# Antibody substitutions against the NUDT6 Nudix domain

The target is the Nudix hydrolase domain of human nucleoside diphosphate-linked moiety X motif 6 (NUDT6).

Target sequence: SHQVGVAGAVFDESTRKILVVQDRNKLKNMWKFPGGLSEPEEDIGDTAVREVFEETGIKSEFRSVLSIRQQHTNPGAFGKSDMYIICRLKPYSFTINFCQEECLRCEWMDLNDLAKTENTTPITSRVARLLLY

Starting antibody Fv, numbered sequentially along each chain: VH: QVQLVQSGAEVKKPGASVKVSCKGSGYTFTDYFIHWVRQAPGQRLEWIGEILPRFGLTRYNQKFKGRVTLTVDISASTAYMELSSLRSEDTAVYYCAREDRDIQGLDIWGQGTLVTVSS VL: DVVMTQSPLSLPVTPGEPASISCRSSQSLLDSNGKNQLNWYLQKPGQSPQLLIYGASNRLSGVPDRFSGSGSGTDFTLKISRVEAEDVGVYYCMQNLQVPYTFGQGTKVEIK

Computed backbone of the complex, before any changes:
Amino acid sequence: SHQVGVAGAVFDESTRKILVVQDRNKLKNMWKFPGGLSEPEEDIGDTAVREVFEETGIKSEFRSVLSIRQQHTNPGAFGKSDMYIICRLKPYSFTINFCQEECLRCEWMDLNDLAKTENTTPITSRVARLLLY
Amino acid sequence: QVQLVQSGAEVKKPGASVKVSCKGSGYTFTDYFIHWVRQAPGQRLEWIGEILPRFGLTRYNQKFKGRVTLTVDISASTAYMELSSLRSEDTAVYYCAREDRDIQGLDIWGQGTLVTVSS
Amino acid sequence: DVVMTQSPLSLPVTPGEPASISCRSSQSLLDSNGKNQLNWYLQKPGQSPQLLIYGASNRLSGVPDRFSGSGSGTDFTLKISRVEAEDVGVYYCMQNLQVPYTFGQGTKVEIK
């Protein structure tokens, strides 16, 4: 097995809102997609669906891969490659019940607002702009 | 064709535990949340919790947290609810039900399992 | 917890006559998409509950069109346009907006 980080960009096409979280124990006020590490032998789409549900309570289905970032020499990986994959997910539940111990905030954000905000990471902003296109 | 079949009635003493099974057939068991709901005699239905079999992901009614455990055996297409530290007020019919993903409702229910807790 | 309150709790009806059941929630059941997270179930004597209406107003496939649901926010209604003998049982509303999901007290519909 290897370290694969997976995030779910849960996009509700009918409202054009996307699910975002702020981590309680990380950089303040930075929006990102919910996600986590894949488990051994777990498909990346399954990781995305699982992590989204665990963090936010939102039930979803895998649709596609939006972005893959690979880093071959990560000081924390001890010779392993890190992968960060962002999956497009379709929600089928819409009421947020997020884990308050892990997340400071969780909300459905207008996609245009996410693409414009300075309170996000470059990869998150890039994916938001990709989905607008 | 889609079915949930539960284990038979149980009689237990206070302080014991009970484990009720719920076998799903006629659909892809791993892909649908299974909910557990109970009904004490003459009382309303009460939601206990839910589990997604593919990942064993659970959410519980806080009222039961610490006493209830939801699990699955994917190879047997069977969900389980275990309730510990039983009290007389836990006497109820316990149901499993499947949540349909498109309608967000409990569209298929098991037949129910009566659990009687008496001294 | 979201409290669900039904009325009436007992509803004797003459066959062929209409029936109306009210369900009220302690807070709005509109989700972030503007959809009502309210379902109606019927529990016939000796049987498990069965889903009739989802999303406040949508009939499940196979449910007769004499059943209809309406309402939004905190006030919801289930109507049966002409009650038949097979409609006897206890009707429950259920909110699935937030955990824990909760049911109303039930409305027992009986034939006079």

All structures and effects of sequence changes are inferred from computational predictions, not measured.

## CDR-H3 and CDR-L1

What does heavy-chain R101K/Q104L do to complex formation, with the starting antibody as the reference?

Complex formation is predicted to be favoured. In CDR-H3, lysine keeps arginine's salt bridge to target E61 and its contact with Y92, and also packs against E61. Leucine gives up glutamine's hydrogen bond to the target Y92 backbone but lies against both Y92 and S93. Closer packing with the charge preserved may explain the gain, though neither substitution is tested alone. This candidate becomes the reference.

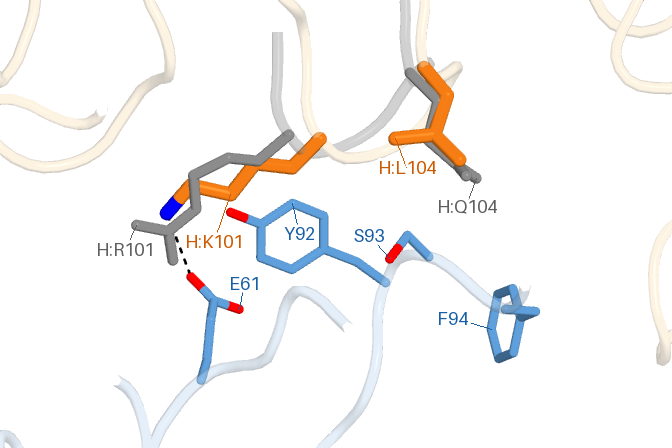
Heavy-chain R101K/Q104L beside target E61, Y92, S93 and F94, with old side chains gray, new ones orange and target residues blue. Each close-up shows one of several predicted models, with close polar atoms joined by dashes; only those that persist from model to model count as bonds in the text.

Is light-chain S32I an improvement or a regression?

It is a predicted improvement. This CDR-L1 serine hydrogen-bonds to target W108 and the F94 backbone, and rests against W108. Isoleucine loses both bonds but packs against both aromatic residues, which suggests that this patch suits a nonpolar partner. Although a few packing contacts disappear elsewhere, S32I is carried forward.

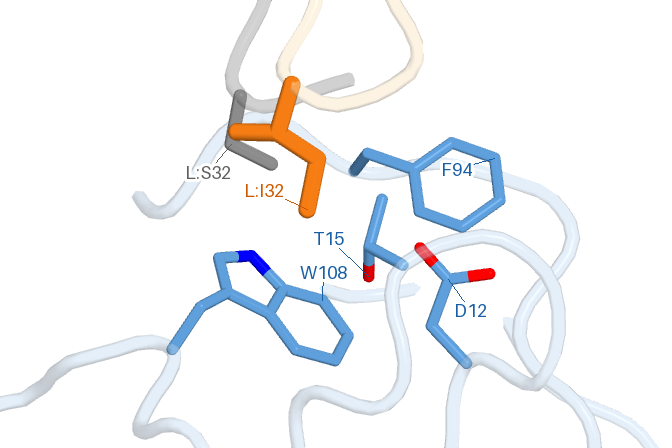
Light-chain S32I beside target D12, T15, F94 and W108.

## Around target K59 and E61

How does heavy-chain E50Q compare with the reference?

It probably matches it. The CDR-H2 salt bridge to target K59 becomes a hydrogen bond, while heavy-chain R59 gains hydrogen bonds to the target backbone at F53 and N97. A neutral polar partner seems sufficient here, perhaps because heavy-chain E99 still supplies a countercharge. The reference keeps its glutamate.

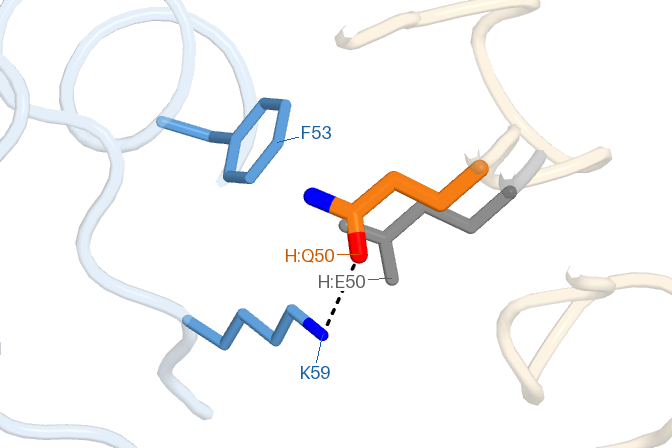
Heavy-chain E50Q beside target F53 and K59.

Does heavy-chain F33Q/E50D/K101Y weaken or strengthen binding?

It is predicted to weaken binding greatly. In the reference, heavy-chain F33 lies against target F53 and K59, while heavy-chain E50 and K101 form salt bridges to target K59 and E61. The candidate cannot be placed reliably, so its contacts are unknown. Removing a ring, shortening an acid and losing a positive charge could each contribute, and none is kept.

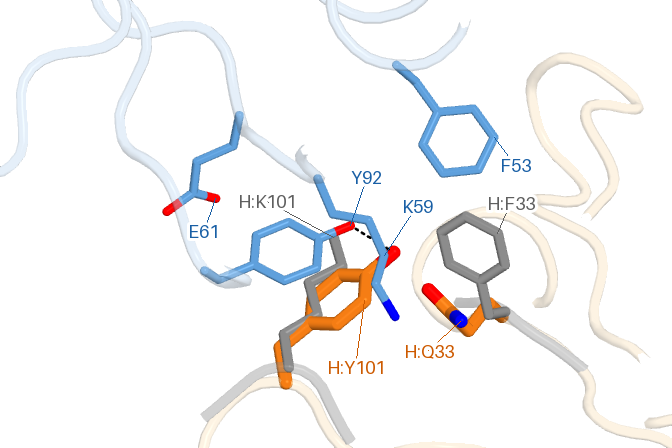
Heavy-chain F33Q and K101Y beside target F53, K59, E61 and Y92.

Would heavy-chain E99D/K101M with light-chain I32W improve, impair or maintain binding?

It is expected to impair binding severely. Aspartate shortens the acid that reaches target K59, methionine cannot form the salt bridge to target E61, and tryptophan adds bulk where isoleucine fits against target F94 and W108. No dependable model of the complex emerges to separate these possible causes. The reference stands.

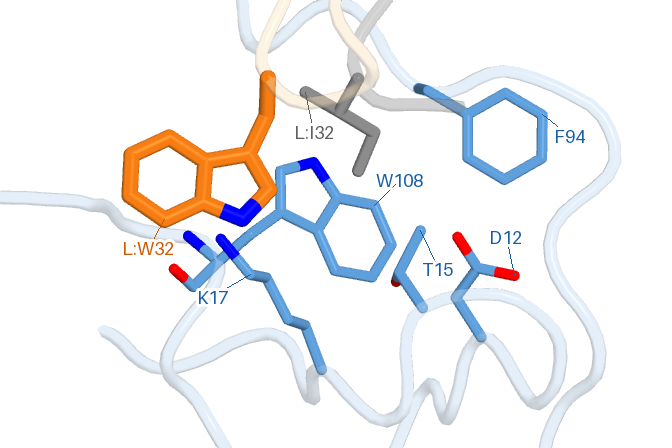
Light-chain I32W beside target D12, T15, K17, F94 and W108.

## The light-chain loops and CDR-H2

Does light-chain N33R/Q37I/V99I bind less or more avidly than the reference?

More avidly, according to the prediction. At light-chain position 33, a hydrogen bond to target S14 gives way to packing against T15 and F94, plausibly through arginine's longer side chain. Light-chain position 37 has no persistent target contact before or after, and I99 in CDR-L3 only grazes target N97. Heavy-chain K101 also regains its packing against target E61. The credit cannot be divided, and all three substitutions enter the reference.

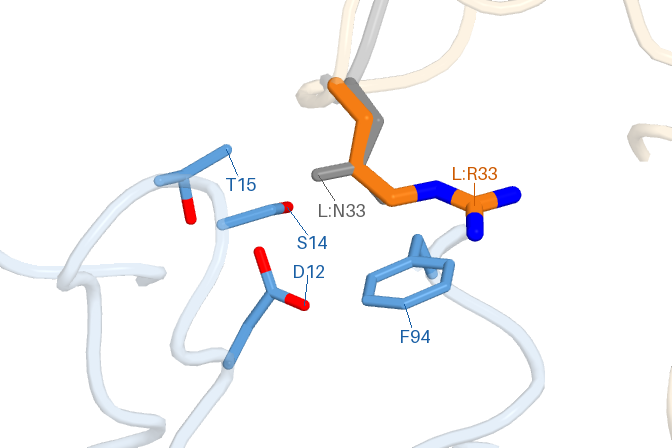
Light-chain N33R beside target D12, S14, T15 and F94.

What does light-chain A56G do to complex formation?

It is predicted to leave complex formation unaffected. Neither residue at this CDR-L2 position holds a contact with the target, so the methyl group appears dispensable. A new hydrogen bond from heavy-chain R59 to target N97 brings no evident benefit, and alanine stays.

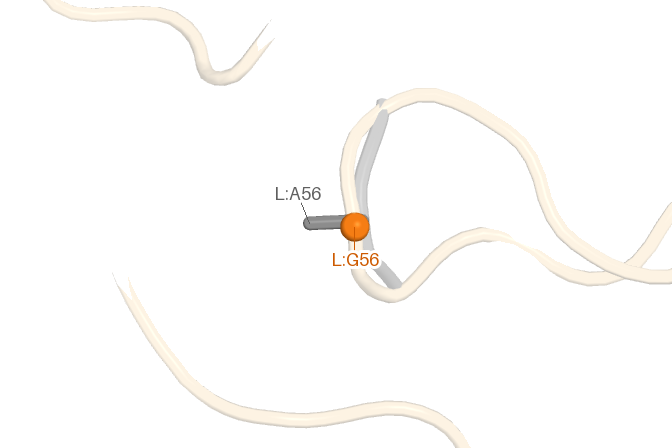
Light-chain A56G, with no target residue near enough to be drawn.

Is heavy-chain R59V an improvement or a regression?

Neither, as it is predicted to perform on par. Valine preserves this CDR-H2 position's contact with target F53 and removes a positive charge near target K59. Meanwhile, heavy-chain L57 loses contact with target R50, and light-chain R33 gains one with target D12. Any relief of repulsion seems small or offset, and the reference is unchanged.

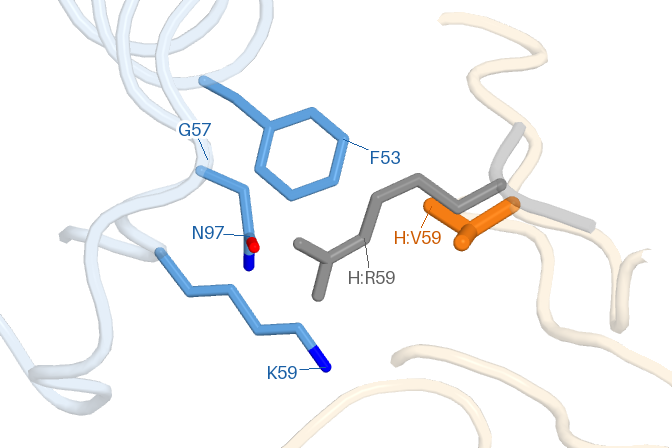
Heavy-chain R59V beside target F53, G57, K59 and N97.

How does heavy-chain T58A with light-chain L97Y compare with the reference?

It probably performs about equally. Heavy-chain position 58 makes no lasting target contact either way. In CDR-L3, tyrosine keeps leucine's backbone hydrogen bond to target T95, adds one to N97 and packs against T95. Other light-chain contacts appear too, but the heavy chain loses packing against target R50 and E61, which may cancel the gains. Neither substitution is adopted.

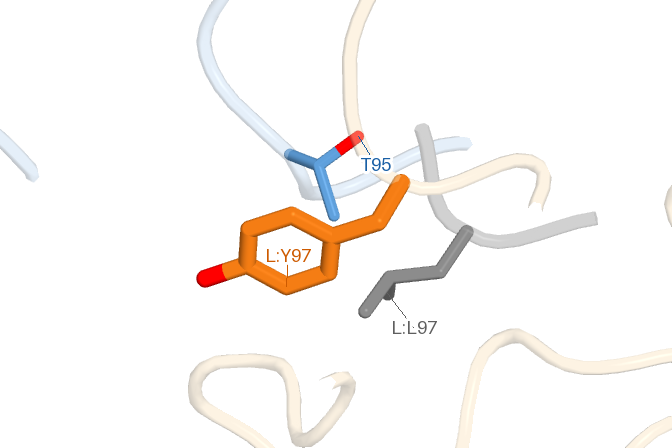
Light-chain L97Y beside target T95.

Does heavy-chain E50W with light-chain R33T strengthen or weaken binding?

Predicted binding is much weaker. Tryptophan puts a large neutral ring in place of an acid paired with target K59, and threonine is much shorter than the arginine lying against target T15 and F94. Crowding and lost packing are both plausible, but there is no trustworthy pose to inspect. The candidate is set aside.

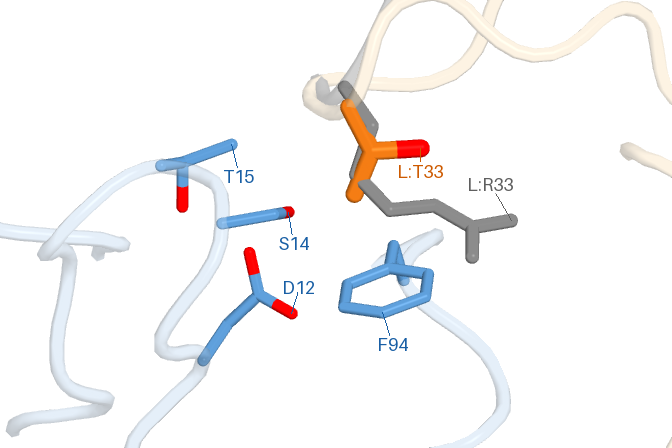
Light-chain R33T beside target D12, S14, T15 and F94.

Would heavy-chain R59V with light-chain D31V improve, impair or maintain binding?

A large impairment is predicted, with no reliable placement on the target. Because R59V alone is tolerated, suspicion falls on D31V or on the combination. Light-chain D31 rests against target F94 in the reference, and a branched, nonpolar valine might disturb the shape of CDR-L1. Both original residues stay.

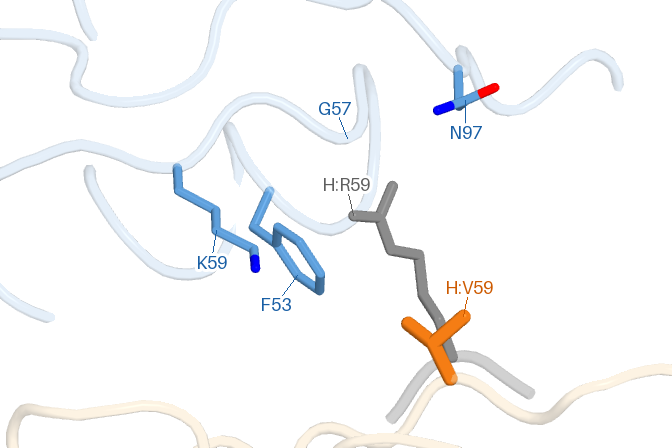
Heavy-chain R59V near target F53, G57, K59 and N97.

## The target helix and surrounding contacts

What does heavy-chain F55T/L106F with light-chain L97Y do to complex formation?

Complex formation is predicted to be slightly disfavoured. Heavy-chain F55 in CDR-H2 covers D46 and R50 on the target helix, whereas threonine reaches only D46. Heavy-chain position 106 has no stable target contact either way, and light-chain Y97 again adds packing against target T95. Reduced helix coverage may explain the small loss, although L106F could act indirectly. The reference stands.

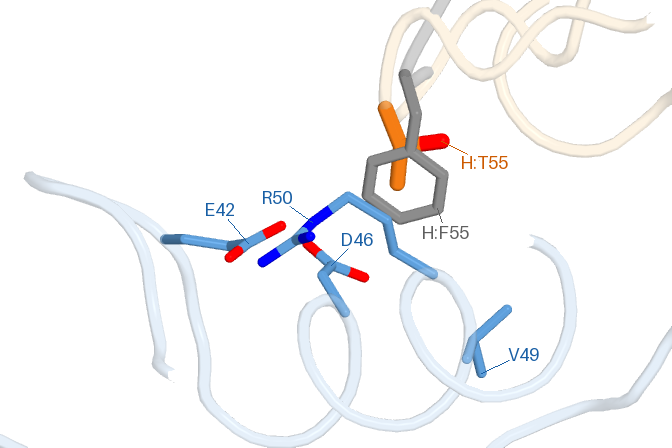
Heavy-chain F55T beside target E42, D46, V49 and R50.

Is heavy-chain F33E an improvement or a regression?

Neither, since predicted binding is about the same. In CDR-H1, glutamate loses phenylalanine's contact with target F53 but still lies against K59 and adds a salt bridge to it. Heavy-chain L52 picks up target F53, while heavy-chain L104 loses its packing against target Y92 and S93. Charge pairing may compensate for lost packing, but the reference retains phenylalanine.

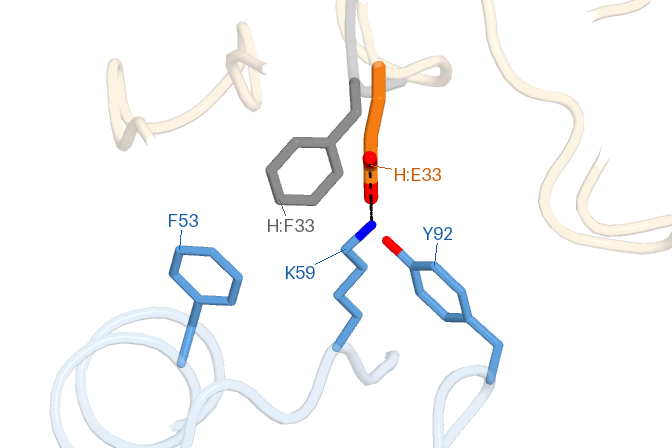
Heavy-chain F33E beside target F53, K59 and Y92.

How does heavy-chain E99Y/K101I compare with the reference?

It probably underperforms by a wide margin. Tyrosine only brushes target K59, where glutamate forms a salt bridge. Isoleucine keeps lysine's contact with target Y92 but loses the salt bridge to E61. New backbone hydrogen bonds from heavy-chain R59 apparently cannot make up for the two CDR-H3 charge pairs, whose separate importance remains unknown. Neither substitution is kept.

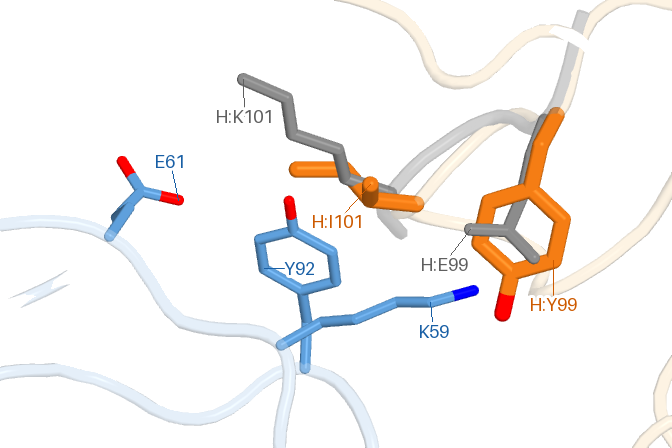
Heavy-chain E99Y/K101I beside target K59, E61 and Y92.

Does heavy-chain F33W/F55T with light-chain K35N weaken or strengthen binding?

It weakens predicted binding. Tryptophan retains the contacts with target F53 and K59 and adds packing and a hydrogen bond to Y92. Threonine, however, only skims target D46 and R50, and light-chain position 35 makes no consistent contact before or after. Both candidates carrying F55T fall behind, which suggests, without isolating it, that the helix prefers the ring. The reference is unchanged.

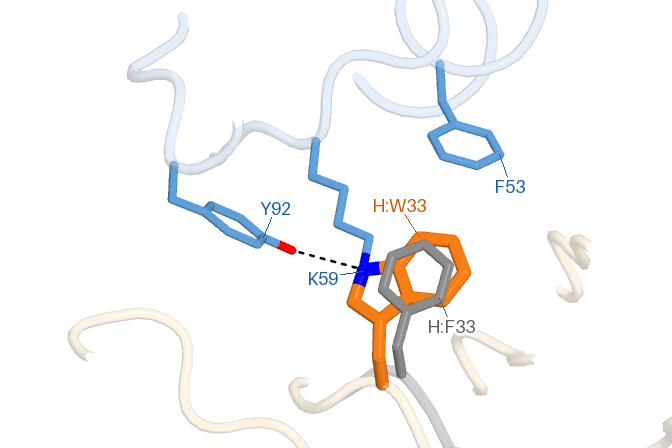
Heavy-chain F33W beside target F53, K59 and Y92.

## CDR-L1 and CDR-H2

Would heavy-chain R59L with light-chain D31F/L97H improve, impair or maintain binding?

It is expected to impair binding greatly. The three original residues contact target F53, F94 and T95, respectively, but the candidate's pose is too uncertain to read. Heavy-chain position 59 and light-chain position 97 each tolerate another replacement, so losing light-chain D31 is again a plausible, unproven cause. Nothing is carried forward.

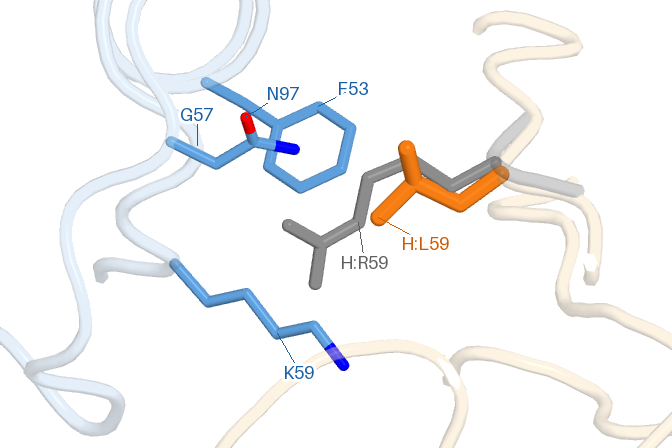
Heavy-chain R59L beside target F53, G57, K59 and N97.

Does light-chain R33Q bind less or more avidly than the reference?

It is predicted to bind less avidly. Glutamine keeps the contact with target F94, packs against D12 and hydrogen-bonds to D12 and S14, but loses T15. Arginine's reach, or its positive charge near the acidic target D12, may be worth more than those hydrogen bonds. Arginine stays.

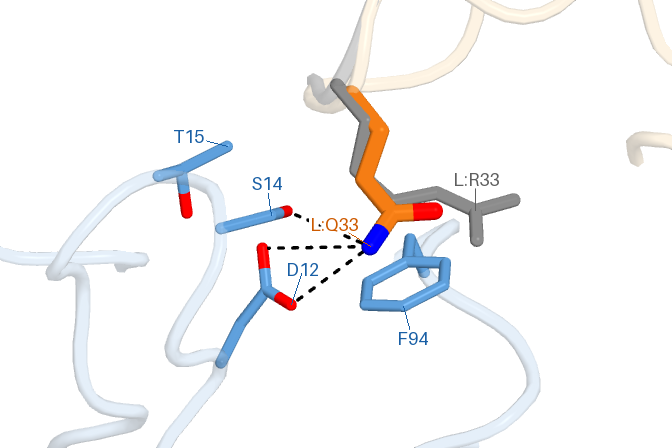
Light-chain R33Q beside target D12, S14, T15 and F94.

What does heavy-chain R54N/L57Y/R59M do to complex formation?

Complex formation is predicted to be strongly disfavoured. Asparagine turns a glancing contact with target D46 into a hydrogen bond. Tyrosine keeps leucine's packing against target R50, F53 and E54 and adds a hydrogen bond to E54, while methionine still meets target F53. These contacts do not explain the loss, though removing two positive charges near a helix bearing acidic residues might contribute. The candidate is not adopted.

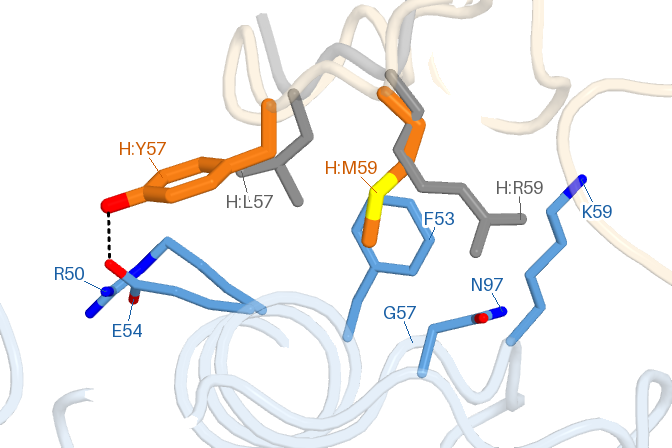
Heavy-chain L57Y and R59M beside target R50, F53, E54 and K59.

## The whole interface

The best design overall combines heavy-chain R101K/Q104L with light-chain S32I/N33R/Q37I/V99I. It is predicted to be far better than the starting antibody, and its interface is modelled with confidence.

Final sequence: VH: QVQLVQSGAEVKKPGASVKVSCKGSGYTFTDYFIHWVRQAPGQRLEWIGEILPRFGLTRYNQKFKGRVTLTVDISASTAYMELSSLRSEDTAVYYCAREDKDILGLDIWGQGTLVTVSS VL: DVVMTQSPLSLPVTPGEPASISCRSSQSLLDIRGKNILNWYLQKPGQSPQLLIYGASNRLSGVPDRFSGSGSGTDFTLKISRVEAEDVGVYYCMQNLQIPYTFGQGTKVEIK

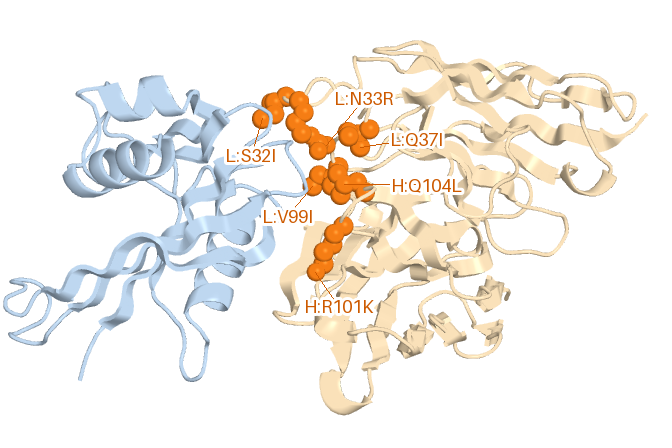
The final complex, with the target pale blue, the antibody pale orange and side chains that differ from the start as orange spheres.

The predictions favour complementary charges at target K59 and E61, supplied by heavy-chain E99 and K101, with heavy-chain L104 alongside against target Y92 and S93. Heavy-chain position 50 accepts glutamate or glutamine, and heavy-chain position 33 accepts phenylalanine or glutamate. Along the target helix, they favour keeping the hydrophobic heavy-chain F55 and L57, while heavy-chain position 59 can be arginine or valine.

Around target F94, W108 and T15, the preferred light-chain residues are aspartate at 31, nonpolar isoleucine at 32 and long, positive arginine at 33.

On the evidence of combined substitutions, the predictions argue against removing the CDR-H3 charge pairs, replacing light-chain D31, shrinking heavy-chain F55 or placing a bulky ring at heavy-chain position 50. They favour preserving charge pairing and close packing over simply adding hydrogen bonds.